Scientist: The target is a VRR-NUC domain-containing protein from a Bacteroidota bacterium: MKKPWTKVPESDIETYLVEAVKDIGGECIKGNAHNSRGMPDRIAILPKGLVVFIEVKRPGLKPRPNQRVRIKRFRKMGHTAVYVNTYGMIDALIRWMQRQMADRRVVGTEQVCNRMTCNERITIPWKEHVEKLYT

The starting nanobody, numbered sequentially rather than by an antibody scheme, is: QVQLQESGGGLVQPGGSLRLSCAASGSFDAERGTGWYRQTPGNQRELVATIYNADLTHYADSLKGRFTISRENAENTVYLQMNSLKPEDTAIYYCKYLHQLFASPYRLYWGQGTQVTVSS

Folding the sequences together gives this model.
């Protein structure tokens, strides 16, 4: 007799993840577009600015060596990068995400000048940060 | 096979209340998540409220605490209590159910939808 979880294909683990992220107000998009090797399968974009890189595996499998290197590298950069291979791991990840969102606050501009000549109500930590990312 | 039956929709005045219910019938081994989504014409379904793994609830931020999701264990029924209804809550409300049947992979099920109309 095979246990139910040993028959589960990777695509079903991935579908479960996608739906669970939607259920907490996020988007779970593919990390793959003309991409580099070892990129995690999914990127969860969540409220309150939370972003999580997620490698999806079928039960019993772990990330390949190059995927592990990429996960470690992202973590060293300060990002959250994980893998999931069971419904239970996804449930734990969802609980973690909800706790993170509950603890976060949105950082953004309070106001942008709404007159053509005004420049004074701009507090943009993100503008300076974003400009550095693209220079 | 799981079938979902939504009920409790209807016409209500602004400030009123409705209670939606979603009863699941059929044979299933396990349930991981259930909840409510809503849809207006020309838009995709949007999250309203979910119960995940029987104990994790989530609500869309736009509800401002007006809606409450609950589950009756003995009845395989999930409820959405909607208070202080506004015209922008007018939509078709769909029950969503993530269910496992007989050691198969989890399956996503949607109800038929129930109309909620909030107008004076």

Colleague: Every verdict on binding here is computed from predicted structures, with nothing measured.

Scientist: What does D55N+P105L do to the binder?

Colleague: It makes binding less likely, by the model. Binder D55 in CDR2 originally forms a salt bridge with target R95, and P105 in CDR3 rests against target D12. Asparagine removes the charge, while leucine frees a backbone that proline restrains. Either could matter, but the variant has no reliable placement, so the starting design stays.

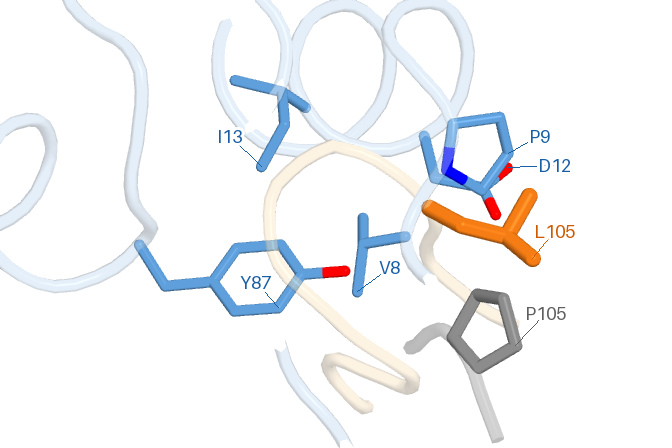
P105L is overlaid on the earlier pose near target P9, D12 and Y87, with the old side chain gray, the new one orange and target residues blue. Throughout, dashed lines are the polar contacts of just the one model drawn; the text follows the consensus of the predictions, so the two can differ.

Scientist: And K96D+P105N?

Colleague: This variant is also predicted to be less likely to bind. Binder K96 in CDR3 pairs with two target acids, E19 and D23. Aspartate would put a negative charge beside them, so repulsion is plausible. However, the proline against target D12 changes too, and no trustworthy pose shows the new contacts.

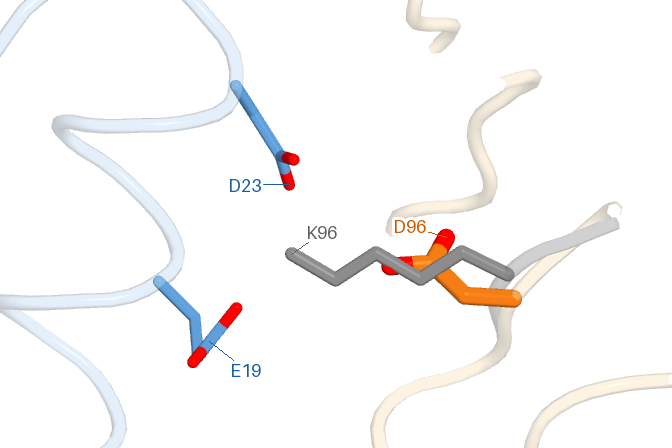
K96D is laid onto the earlier pose beside target E19 and D23.

Scientist: How does R32A+A103M fare?

Colleague: The model rates it less likely to bind than the start. Binder R32 in CDR1 lies against target Y16 and forms a salt bridge with target D91, whereas binder A103 has no stable contact. Losing arginine's reach and charge is a reasonable explanation, though the variant's placement is uncertain and methionine may contribute.

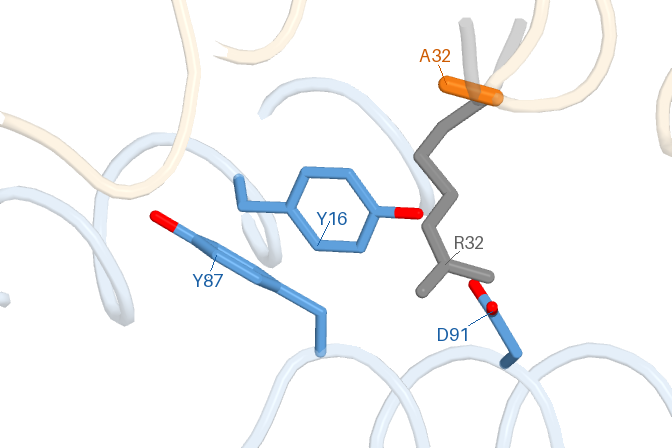
R32A is superimposed on the earlier pose near target Y16, Y87 and D91.

Scientist: What about E31Y+Y106L?

Colleague: It is far more likely to bind, by the model, and becomes the best design so far. In CDR3, binder Y106 lies against target Y16 and Y87. Its replacement, L106, nestles against target D12, T15 and Y16, and its backbone hydrogen-bonds to D12. Leucine may fit this helix surface better than the larger ring. Binder position 31 has no steady contact before or after, but neither edit is tested alone.

Elsewhere, binder R32 trades its salt bridge with target D91 for contact with Y87. Binder Y52 loses its hydrogen bond to target Y16 but gains one, along with packing, at D23, and binder P105 leaves target D12.

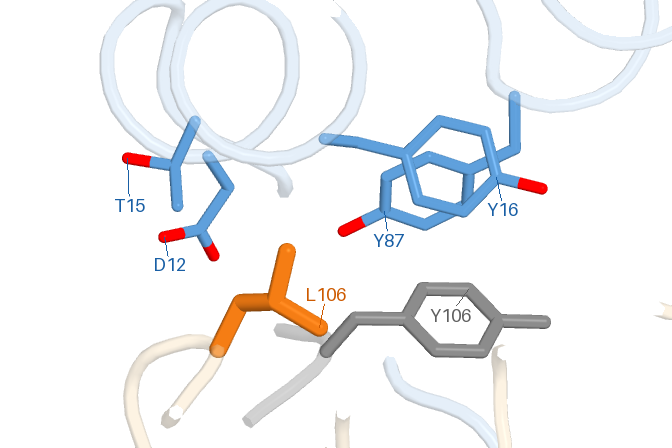
Y106L is shown with target D12, T15, Y16 and Y87.

Scientist: With those carried forward, what does G33I+D55G do?

Colleague: Predicted binding becomes less likely. Binder G33 has no stable contact, while I33 reaches target Y16, A20 and D23. Binder Y52 meanwhile loses Y16 and D23 and touches target I94, suggesting that isoleucine competes for an occupied patch. Binder position 55 has no steady partner in either design here, though glycine could loosen CDR2.

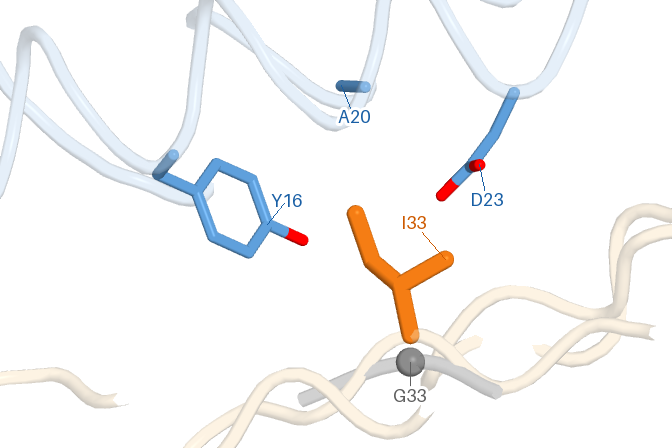
G33I appears beside target Y16, A20 and D23.

Scientist: What happens with Y52S+L108F?

Colleague: That variant is much less likely to bind, by the model. Binder Y52 in CDR2 covers target Y16, A20 and D23, hydrogen-bonding to D23 and the backbone of E19. Serine is probably too small to cover that patch. Binder L108 only grazes target E19, and without a dependable pose, phenylalanine's effect is unclear.

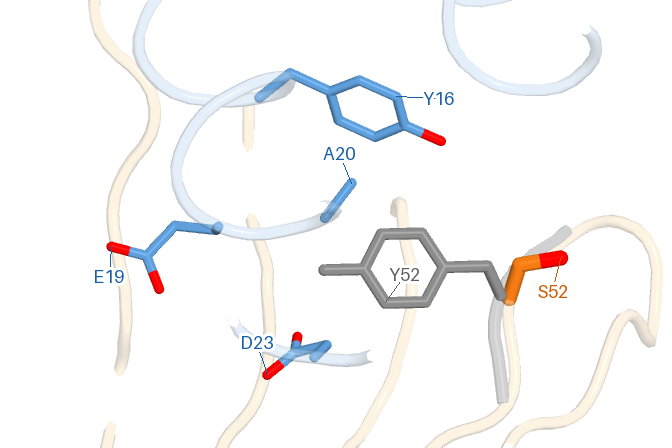
Y52S is overlaid on the earlier pose with target Y16, E19, A20 and D23.

Scientist: And R32V+T57P?

Colleague: The predicted likelihood of binding falls sharply. Binder R32 lies against target Y16 and Y87, and the backbone of binder T57 hydrogen-bonds to target Q98. Valine may be too short to reach the rings, while proline restricts the backbone and lacks its amide hydrogen. Both are inferences, since the variant cannot be placed reliably.

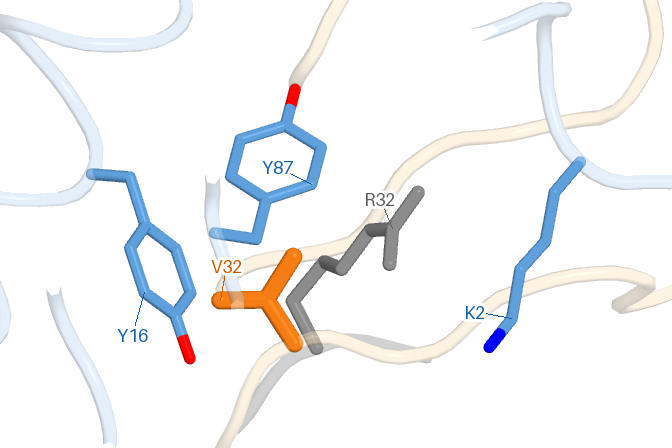
R32V is laid onto the earlier pose near target K2, Y16 and Y87.

Scientist: How about Y52I+S104Q?

Colleague: The model finds it more likely to bind, making it the best design so far. Binder I52 keeps tyrosine's contacts with target Y16, A20 and D23 without its hydrogen bonds, which suggests that nonpolar bulk is enough here. Binder S104 has no stable contact, whereas Q104 hydrogen-bonds to target K3. That bond uses the binder's backbone, so it need not reflect glutamine's own chemistry. Binder N53 also settles against target D91. Neither edit can take sole credit.

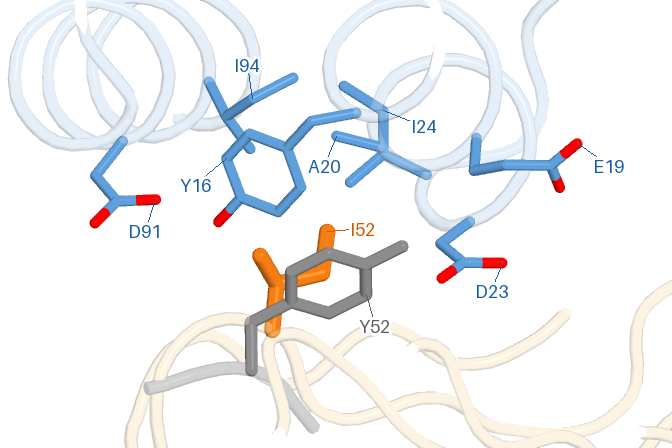
Y52I is shown among target Y16, E19, A20 and D23.

Scientist: Building on that design, what does R32W+K96V give?

Colleague: A variant far less likely to bind, by the model. Tryptophan would relieve binder R32's proximity to the like charge of target K2, but might fit differently against target Y16 and Y87. Valine cannot make binder K96's salt bridges to target E19 and D23. No credible pose emerges, and the effects cannot be separated.

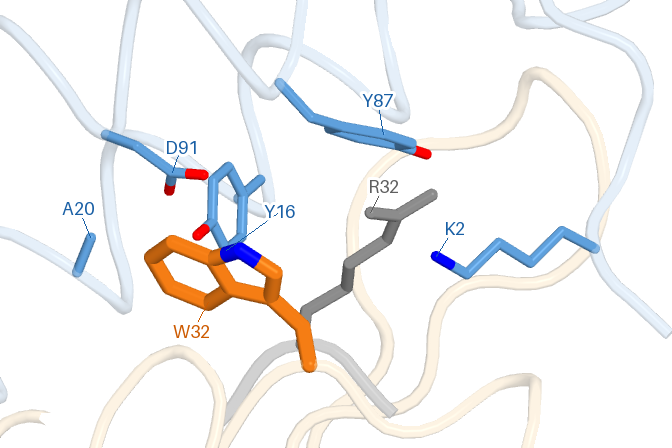
R32W is superimposed on the earlier pose near target K2, Y16, Y87 and D91.

Scientist: What about R32S+L56I?

Colleague: Binding is predicted to be much less likely. Serine probably cannot span target Y16 and Y87 as binder R32 does. Binder L56 sits against target I94 and R95, and isoleucine, though similarly hydrophobic, branches nearer the backbone and may fit differently. The variant's placement is too uncertain to tell.

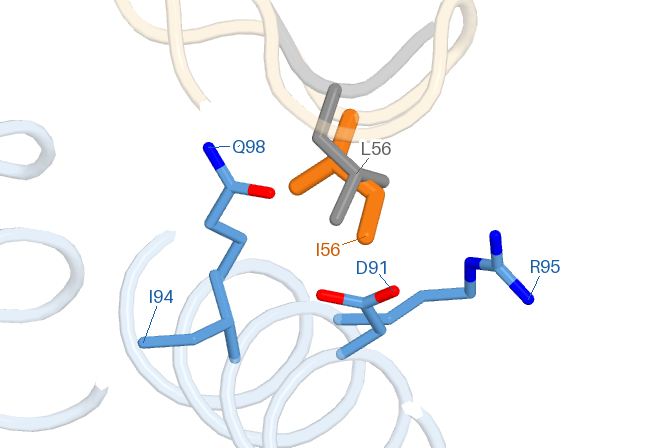
L56I appears with target D91, I94, R95 and Q98.

Scientist: How does Q104W+L106H compare?

Colleague: It is far less likely to bind, by the model. Binder Q104's backbone bond to target K3 disappears, as do binder L106's contacts with target D12, T15 and Y16, and neither replacement finds a steady partner. The pose shifts: binder R32 regains target D91 but loses Y87, and binder I52 loses target A20. The two new rings may keep CDR3 from seating as before.

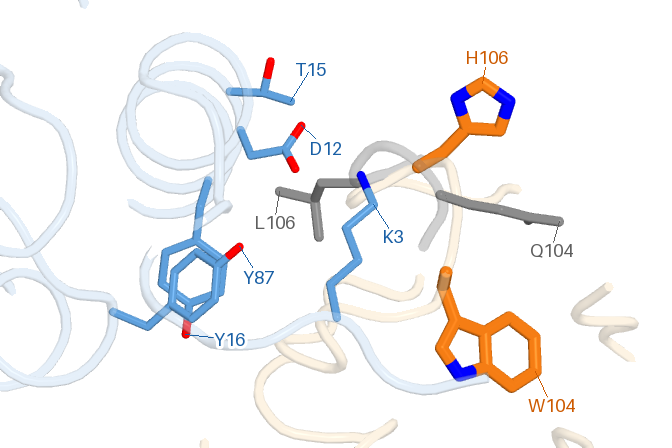
Q104W+L106H is shown with target K3, D12, T15 and Y16.

Scientist: And K96S+Q104K?

Colleague: The model makes this one much less likely to bind. Serine removes the charge that binder K96 offers target E19 and D23. At binder position 104, whose backbone bonds to target K3, lysine could bring like charges together. Either might hurt, but there is no reliable pose to inspect.

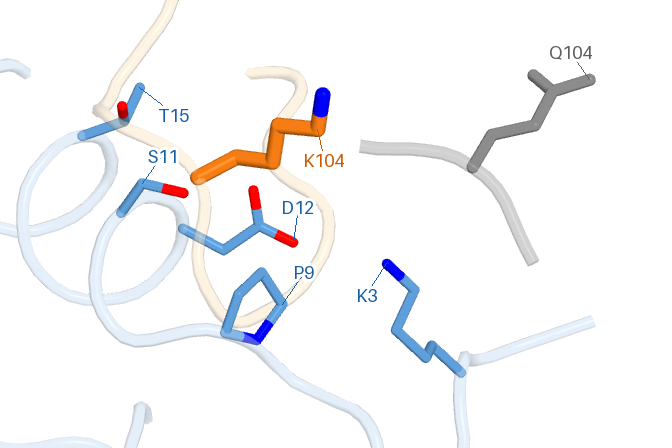
Q104K is overlaid on the earlier pose near target K3, P9 and D12.

Scientist: What does R32S+T57M do?

Colleague: It leaves the design far less likely to bind, by the model. Shortening binder R32 again probably sacrifices contact with target Y16 and Y87. Methionine could in principle keep binder T57's backbone bond to target Q98, but the complex is too uncertain to show whether it does.

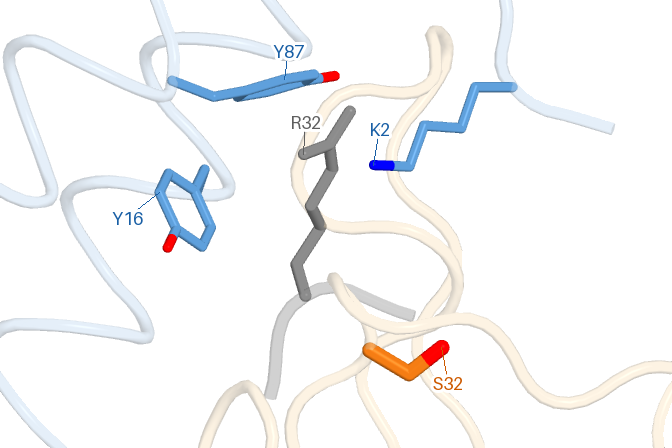
R32S is laid onto the earlier pose beside target K2, Y16 and Y87.

Scientist: What about N53L+T57E?

Colleague: Modelled binding becomes much less likely. Binder N53 touches and hydrogen-bonds to target D91, while L53 touches D91 and R95 without that bond. Binder E57 only brushes target Q98, losing T57's backbone bond. Binder H58 gains a bond to Q98, but L56 loses target I94. This polar stretch of helix may favor the original hydrogen bonds over extra nonpolar contact.

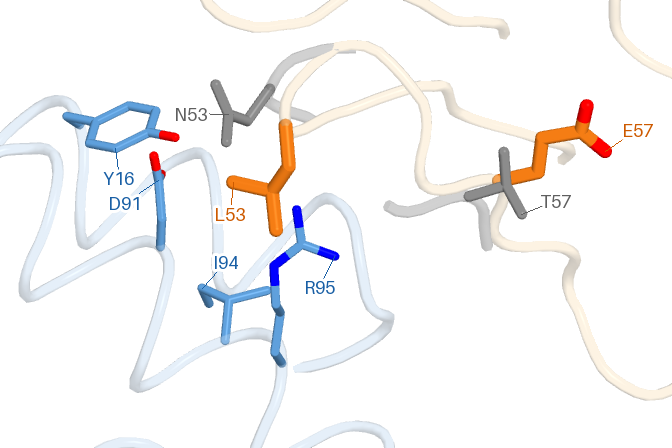
N53L+T57E appears with target D91, I94 and R95.

Scientist: How does D29H+L106Q fare?

Colleague: It is less likely to bind than the best design so far, by the model. Binder D29 grazes target M1, and H29 has no stable contact. Binder Q106 touches target D12 and hydrogen-bonds to its backbone, but lacks leucine's contacts with T15 and Y16. That fits a preference for a compact nonpolar side chain, although the edits are not separated.

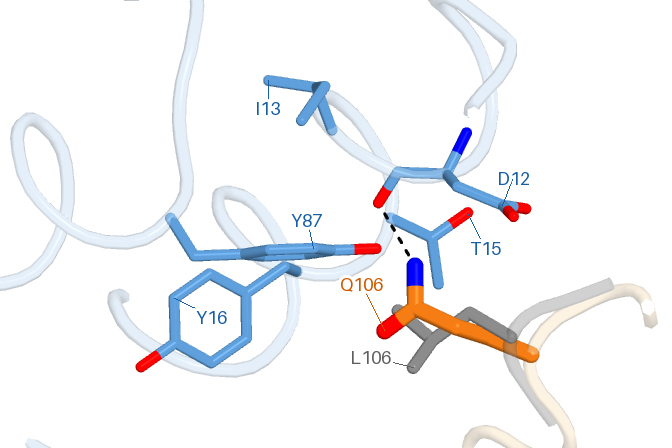
L106Q is shown near target D12, T15 and Y16.

Scientist: Which design is best overall?

Colleague: The one carrying E31Y+Y52I+S104Q+Y106L: QVQLQESGGGLVQPGGSLRLSCAASGSFDAYRGTGWYRQTPGNQRELVATIINADLTHYADSLKGRFTISRENAENTVYLQMNSLKPEDTAIYYCKYLHQLFAQPLRLYWGQGTQVTVSS

By the model, it is far more likely to bind than the start, with moderate confidence in its predicted interface.

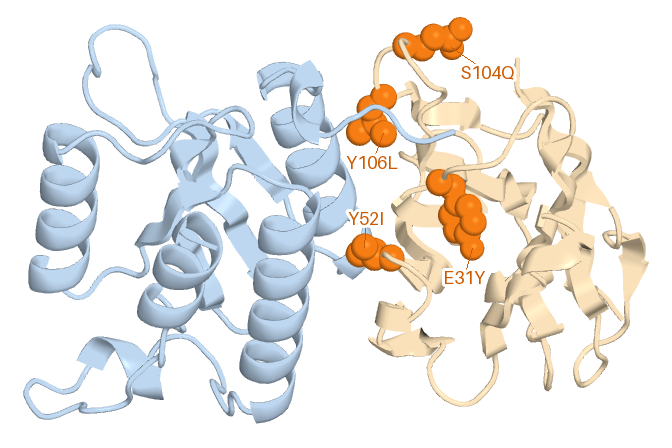
The final complex shows the target in pale blue and the binder in pale orange, with side chains that differ from the start as orange spheres.

Scientist: What does this target want from a binder?

Colleague: The predictions favor nonpolar cover around target Y16, supplied by binder I52, L98 and L106, with the long R32 reaching target Y16 and Y87. They also favor a positive charge at binder 96, facing target E19 and D23. In CDR2, the favored design has polar N53 at target D91, acidic D55 at R95, hydrophobic L56 against I94, and a backbone bond from T57 to Q98.

Binder Y37, L47, T50 and H58 hold the target's K22 to I24 stretch. Binder Q100, F102 and Q104 meet its N-terminal loop, with Q100 also bonding to target D12 and Y87. Of these, only position 104 is varied.

The predictions disfavor variants that replace binder R32 or K96, shrink 52 to serine, put histidine or glutamine at 106, crowd the Y16 patch from 33, or alter N53 or T57. Because every edit comes paired with another, each single-position preference remains an inference.